# Side-chain swaps in a nanobody against L-threonylcarbamoyladenylate synthase

The target was L-threonylcarbamoyladenylate synthase from Desulfurobacteriaceae.

Target sequence: MQVLSKEDIEKISQILRAGELICSPTDTLFGILGNALDKEVVKKLYSVKKRDVNKPLIVLFSSIEQLVNFGVLVPLKYLNGLKKLYPAPVTVILPLSKESPFRKVFQRDNLAVRIPKDDFLQKLIKKTFPLFAPSANPQGELPAKNCKECKNYFDGVINFCIEGKVSEAPSTIVDLTGETPVLIRKGIVKFEKVLEVLSDKTT

Starting nanobody, numbered sequentially along the chain: QLQLVESGGGLVQAGGSMRLSCAASGSISNSLMGWHRQAPGKQRELVAAIVEQYTYIDDSVKGRFTISRDNTKNTVYLQMNSLKVEDTAVYYCARLVALPGGKTYWGQGTQVTVSS

The two are predicted to dock like this:
Amino acid sequence: MQVLSKEDIEKISQILRAGELICSPTDTLFGILGNALDKEVVKKLYSVKKRDVNKPLIVLFSSIEQLVNFGVLVPLKYLNGLKKLYPAPVTVILPLSKESPFRKVFQRDNLAVRIPKDDFLQKLIKKTFPLFAPSANPQGELPAKNCKECKNYFDGVINFCIEGKVSEAPSTIVDLTGETPVLIRKGIVKFEKVLEVLSDKTT
Amino acid sequence: QLQLVESGGGLVQAGGSMRLSCAASGSISNSLMGWHRQAPGKQRELVAAIVEQYTYIDDSVKGRFTISRDNTKNTVYLQMNSLKVEDTAVYYCARLVALPGGKTYWGQGTQVTVSS
């Protein structure tokens, strides 16, 4: 497993464009990055993690403009709040337009999304594409905290890792597909804070 | 007035090629543009999409179809190669205008018929 630094962004971009997976720090846990628009790369991720195919992936975007341009639907009542919330270590579940390629890639009518509080990831996404980023561990194991632990899990199947520090807590996950927000997973940001920001009615 | 006009359909022999065009009445540079198809008695399904510099091609046509656009002509293309009888459908161009709330505009469609 080759260890890269964030200064290697051009090489990292080329690896991702080639359909490779990369272990990487994120604004939450250490994750596995890959092309979220490529169904074969998504299949590779599920195989590598031995992940239940019914367990959805979180997809990282660089901006609200990017995510809506890919057919992620933002209900008007949450738009101003999400613009103020993001970037943040908060994942929201949003509906997908029927025209979104993500419906075909993930075979779902909604998507878990985040605009990460991480300058490197935002630059990387802008240079490449929306990235999935599940935790860097086989299903049922603890997330890796560094490249050494990623190597212990994925040597021979993932060839690249970016070194860096991570939080010990996952993103907060909130479902926005229904009439009111629903907490799915506790994380770094308190649900009450998310609700406060999402109720912002400023124009 | 967001209008989409498909052209280039018709009859083609299996193994042949065809190029569809979708001319838009306004700028498409920041829109999700897609080609969908609907065979008789079936639901409309996404075949290919393009947004920013990124393309999606459905598995059923991967390696045979490519999508492209010309922002100077406000036109999206679907290049279809190695056509199969199963590709017979009405092909629709779609434009998703992401904000506010996401709205999809559809063309009237162009028939593609692949004969054996």

Nothing was measured in a laboratory: all structures were predicted, and each effect was judged by how the modelled interface scored.

## Round 1: Positions 51 and 101

Swapping the nanobody's Val51 to Leu in CDR2 and Gly101 to Val in CDR3 gave a design that scored far above the starting one. It became the reference, the best design so far and the base for further swaps.

Leucine lay against target Asn69 and Phe70 as valine had, and its longer side chain may have fitted them better. Gly101 had only grazed target Leu73 and Val74, and Val101 found no lasting contact. Elsewhere, binder Tyr54 gained a hydrogen bond to target Gln66 and lost contact with Leu37, while binder Asp59 lost its salt bridge to target Lys39. Neither swap was tested alone.

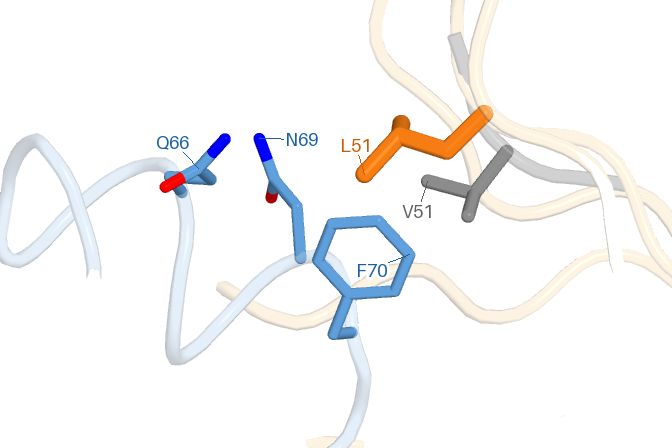
Val51 to Leu, with the old side chain gray, the new one orange, and target Gln66, Asn69 and Phe70 blue. Here and below, any dashes link polar atoms that lie close in one sampled model; the discussion ignores those that don't recur across predictions.

## Round 2: Positions 54 and 56

With Tyr54 to Trp and Tyr56 to Arg, both in CDR2, the nanobody scored far below the reference.

Tyr54 had rested on target Phe70, Thr128 and Phe129, hydrogen bonding to Gln66 and the Lys126 backbone. Tyr56 had covered target Pro101, Lys104 and Val105. The variant could not be placed reliably. Tryptophan may have been too bulky, or arginine may have been repelled by Lys104.

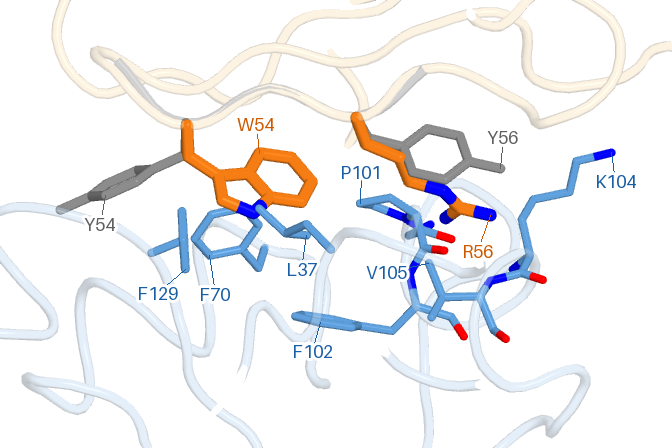
Tyr54 to Trp and Tyr56 to Arg, laid onto the reference pose near target Phe70, Pro101, Lys104 and Phe129.

## Round 3: Position 32

A single CDR1 swap, Leu32 to Trp, scored far below the reference.

Leucine had made a hydrophobic contact with target Phe70. No dependable pose emerged for the variant, but the large indole ring plausibly lacked room there.

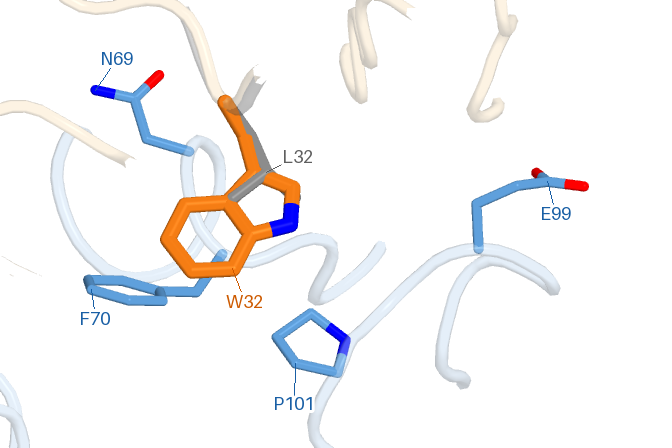
Leu32 to Trp beside target Asn69, Phe70, Glu99 and Pro101.

## Round 4: Positions 32 and 54

Pairing Leu32 to Asn with Tyr54 to Val put the score far below that of the reference.

Both original residues had touched target Phe70, and the new arrangement was uncertain. Polar asparagine may have been a poor partner for that ring, while valine could not supply tyrosine's side-chain hydrogen bonding. Either could have caused the loss.

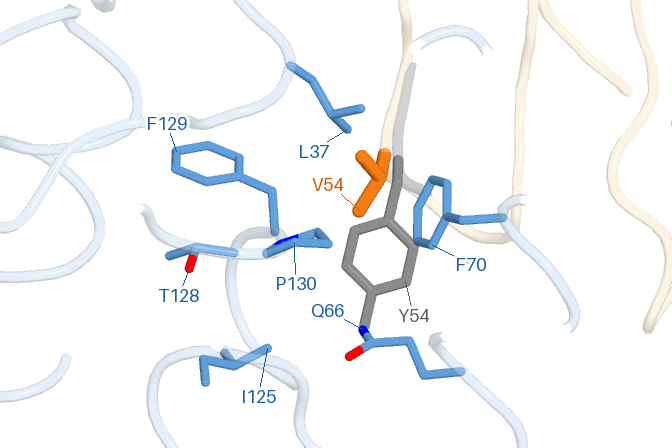
Tyr54 to Val, superimposed on the reference pose near target Gln66, Phe70, Thr128 and Phe129.

## Round 5: Positions 54 and 104

Tyr54 to Val, now combined with Thr104 to Asn in CDR3, scored far below the reference.

Binder Thr104 had touched target Glu99 and hydrogen bonded to it. The prediction was too uncertain to show whether asparagine could do the same. Valine at 54 was a shared suspect with round 4, though neither round isolated it.

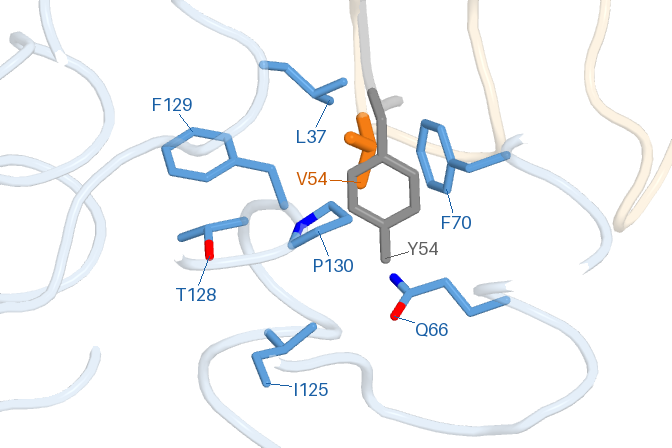
Tyr54 to Val among target Gln66, Phe70, Thr128 and Phe129.

## Round 6: Position 32

Changing only Leu32 to Thr left the design scoring far below the reference.

The complex again had no trustworthy pose. Threonine is shorter, more polar and branched nearer the backbone, so it probably could not reproduce leucine's fit against target Phe70.

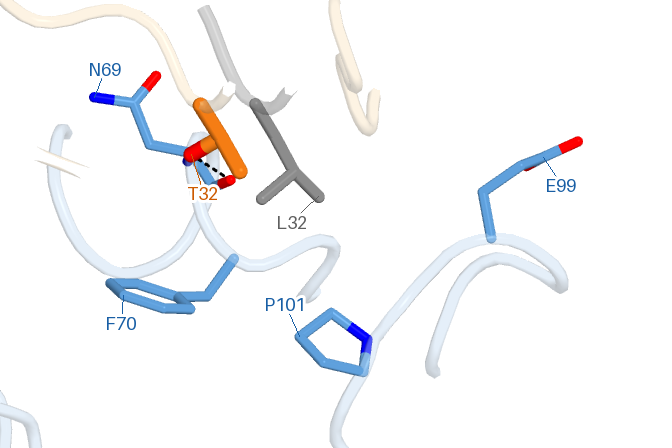
Leu32 to Thr near target Asn69, Phe70, Glu99 and Pro101.

## Round 7: Position 56

The variant carrying Tyr56 to Leu scored far below the reference.

Tyrosine had spanned target Pro101, Lys104 and Val105, whereas leucine's contacts could not be established. Hydrophobic character alone seemed insufficient. A flat ring may suit the surface formed by proline, valine and the carbon chain of lysine.

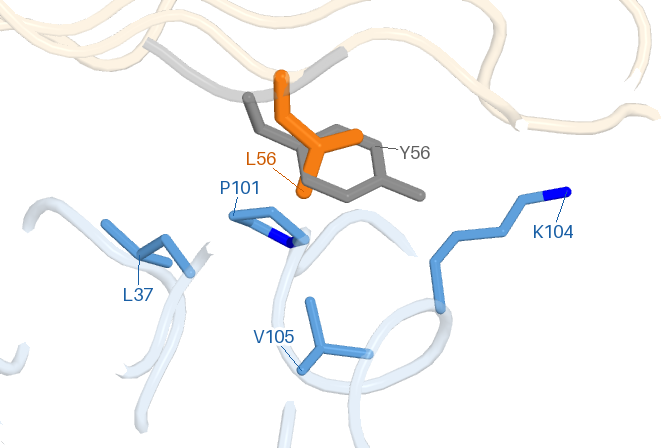
Tyr56 to Leu beside target Leu37, Pro101, Lys104 and Val105.

## Round 8: Position 54

The variant carrying Tyr54 to Gln scored above the reference and replaced it.

Glutamine kept the hydrogen bond to target Gln66 and the packing against Phe70, Thr128 and Phe129. It bonded to the target backbone at Ile125 and Thr128 instead of Lys126, and binder Gln53 also lost its bond to the Lys126 backbone. A flexible amide, able to donate and accept hydrogen bonds, may have better matched this spot where a target helix gives way to a loop.

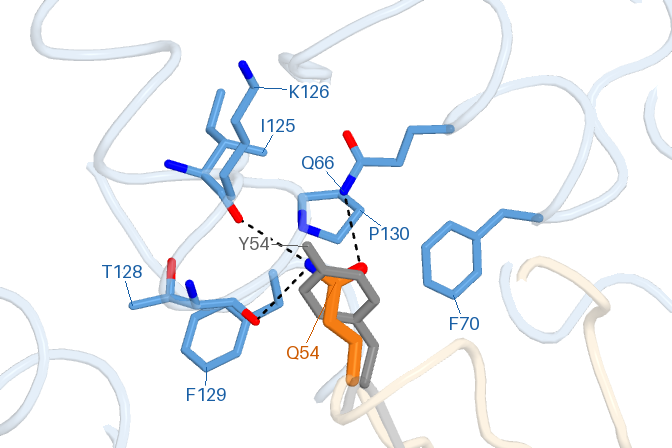
Tyr54 to Gln with target Gln66, Phe70, Ile125, Lys126 and Thr128.

## Round 9: Positions 55 and 56

Together, the CDR2 swaps Thr55 to Tyr and Tyr56 to Phe scored above the reference, and both were carried forward.

Position 55 only brushed target Leu37, before and after. Phe56 retained the contacts with target Pro101, Lys104 and Val105, suggesting that tyrosine's hydroxyl was dispensable. Binder Asp58 also gained packing against Lys104. The gain could not be assigned to either swap.

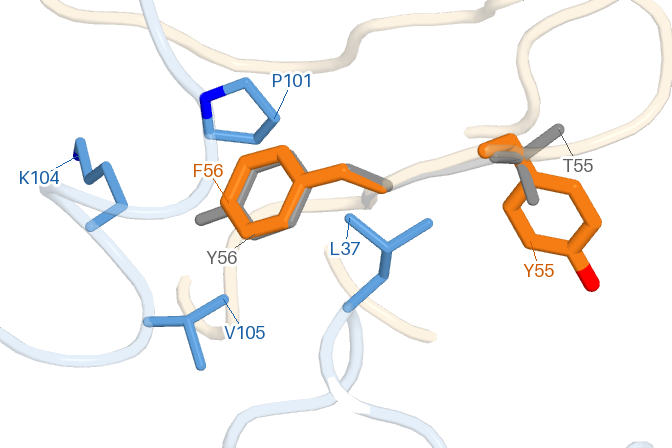
Thr55 to Tyr and Tyr56 to Phe near target Leu37, Pro101, Lys104 and Val105.

## Round 10: Positions 51 and 55

Two reversions, Leu51 to Val and Tyr55 to Thr, brought the score below that of the reference.

Both positions kept their target neighbours, and binder Leu32 even added a contact with target Pro101, so the contacts did not explain the drop. At least one of Leu51 and Tyr55 appeared useful.

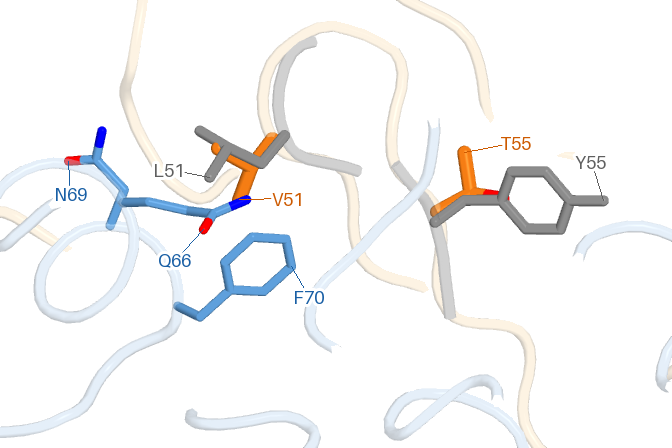
Leu51 to Val and Tyr55 to Thr, shown with target Gln66, Asn69 and Phe70.

## Round 11: Positions 56 and 98

When Phe56 to Tyr accompanied Ala98 to Leu in CDR3, the design scored far below the reference.

The ring at 56 kept its partners, but binder Asp58 lost its packing against target Lys104. Leu98 reached target Asn69 as well as Val68, which alanine had already touched. Since earlier references had tolerated Tyr56, crowding at 98 was a plausible but unproven cause.

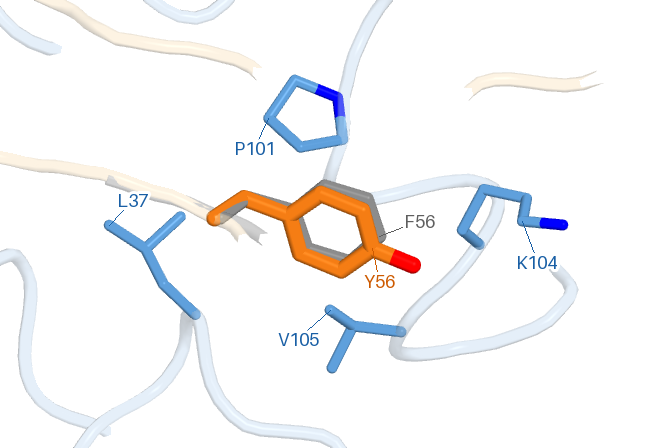
Phe56 to Tyr beside target Leu37, Pro101, Lys104 and Val105.

## Round 12: Positions 58 and 98

Asp58 to Trp in CDR2, made alongside Ala98 to Leu, scored far below the reference.

Aspartate had formed a salt bridge with target Lys104, which neutral tryptophan could not replace. Leucine may also have crowded target Val68. With no reliable pose and two swaps at once, the cause remained open.

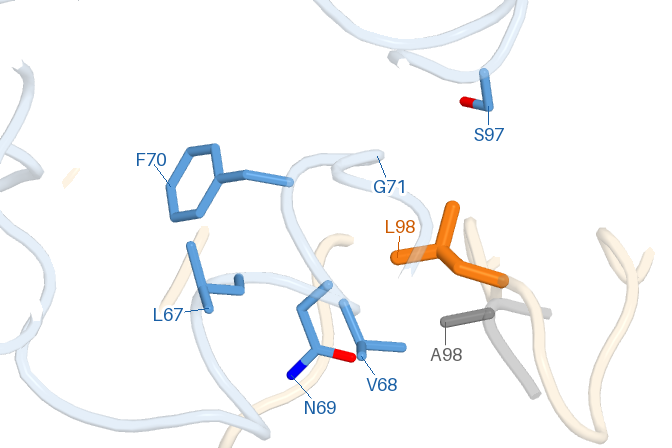
Ala98 to Leu near target Val68, Asn69, Gly71 and Ser97.

## Round 13: Position 54

Returning Gln54 to Tyr gave a design that scored below the reference.

Tyrosine still lay against target Phe70, Thr128 and Phe129, and both it and binder Gln53 regained bonds to the Lys126 backbone. However, the hydrogen bonds to target Gln66, Ile125 and Thr128 disappeared. As in round 8, glutamine's bonding pattern seemed the better match.

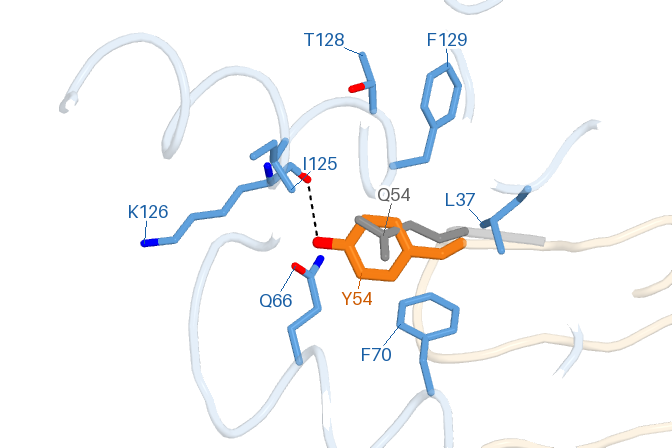
Gln54 to Tyr among target Gln66, Phe70, Ile125, Lys126 and Thr128.

## Round 14: Position 32

After the lone swap of Leu32 to Val, the nanobody scored far below the reference.

Valine touched target Asn69 as well as Phe70, but binder Gln54 lost its bonds to the target backbone at Ile125 and Thr128. The shorter side chain may have shifted how the nanobody sat, disturbing another loop.

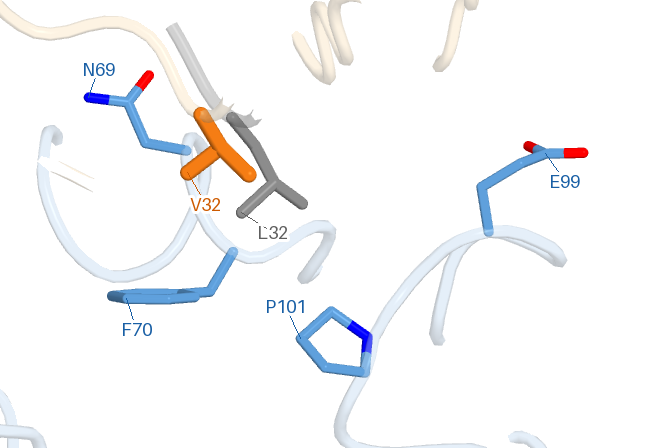
Leu32 to Val beside target Asn69, Phe70, Glu99 and Pro101.

## Round 15: Positions 51 and 54

The combination of Leu51 to Asn and Gln54 to Ser scored below the reference.

Asn51 stayed against target Asn69 and Phe70 and added a hydrogen bond to the Asn69 backbone. Ser54 lost glutamine's hydrogen bonds and only skimmed the target, although binder Gln53 picked up bonds to Gln66 and the Ile125 backbone. Serine's short reach or asparagine's polarity may have outweighed these new bonds.

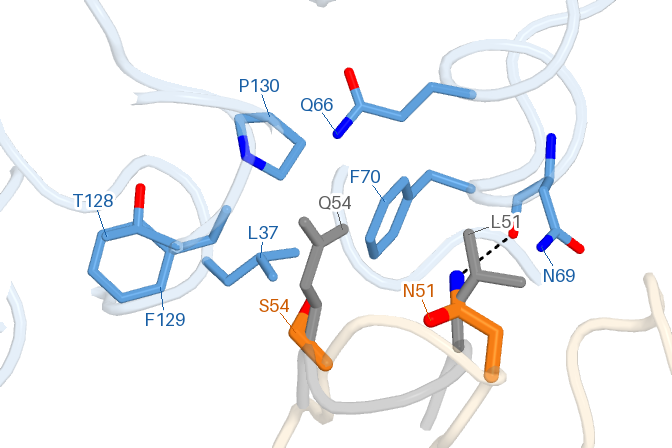
Leu51 to Asn and Gln54 to Ser with target Gln66, Asn69, Phe70, Thr128 and Phe129.

## The final design and what the target wants

The best design came from round 9 and scored far above the start. It carried Val51 to Leu, Tyr54 to Gln, Thr55 to Tyr, Tyr56 to Phe and Gly101 to Val.

Final sequence: QLQLVESGGGLVQAGGSMRLSCAASGSISNSLMGWHRQAPGKQRELVAAILEQQYFIDDSVKGRFTISRDNTKNTVYLQMNSLKVEDTAVYYCARLVALPVGKTYWGQGTQVTVSS

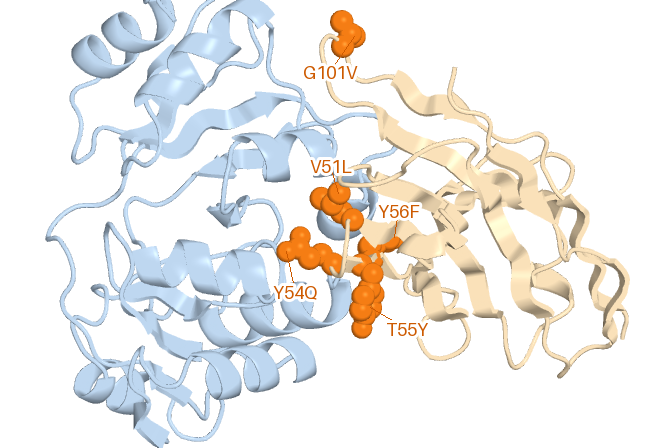
The final complex, with the target pale blue, the nanobody pale orange and side chains that differ from the start as orange spheres.

Around target Phe70, the predictions favored leucine at binder position 32 and glutamine at 54, where it could both pack and hydrogen bond to Gln66 and the nearby backbone. Over target Pro101, Lys104 and Val105, they favored an aromatic ring at 56. Leu51, Tyr55 and Val101 were supported only in combinations, and of these only Leu51 sat firmly against the target.

In the final model, binder Glu45 and Asp58 formed salt bridges with target Lys104, while binder His36, Thr104 and Trp106 met target Glu99. None was tested alone, but these contacts looked worth preserving.

The predictions argued against bulkier or shorter residues at 32 and leucine at 56. Paired swaps cautioned, less certainly, against very large or short residues at 54, positive charge at 56, loss of the acid at 58 and extra bulk at 98.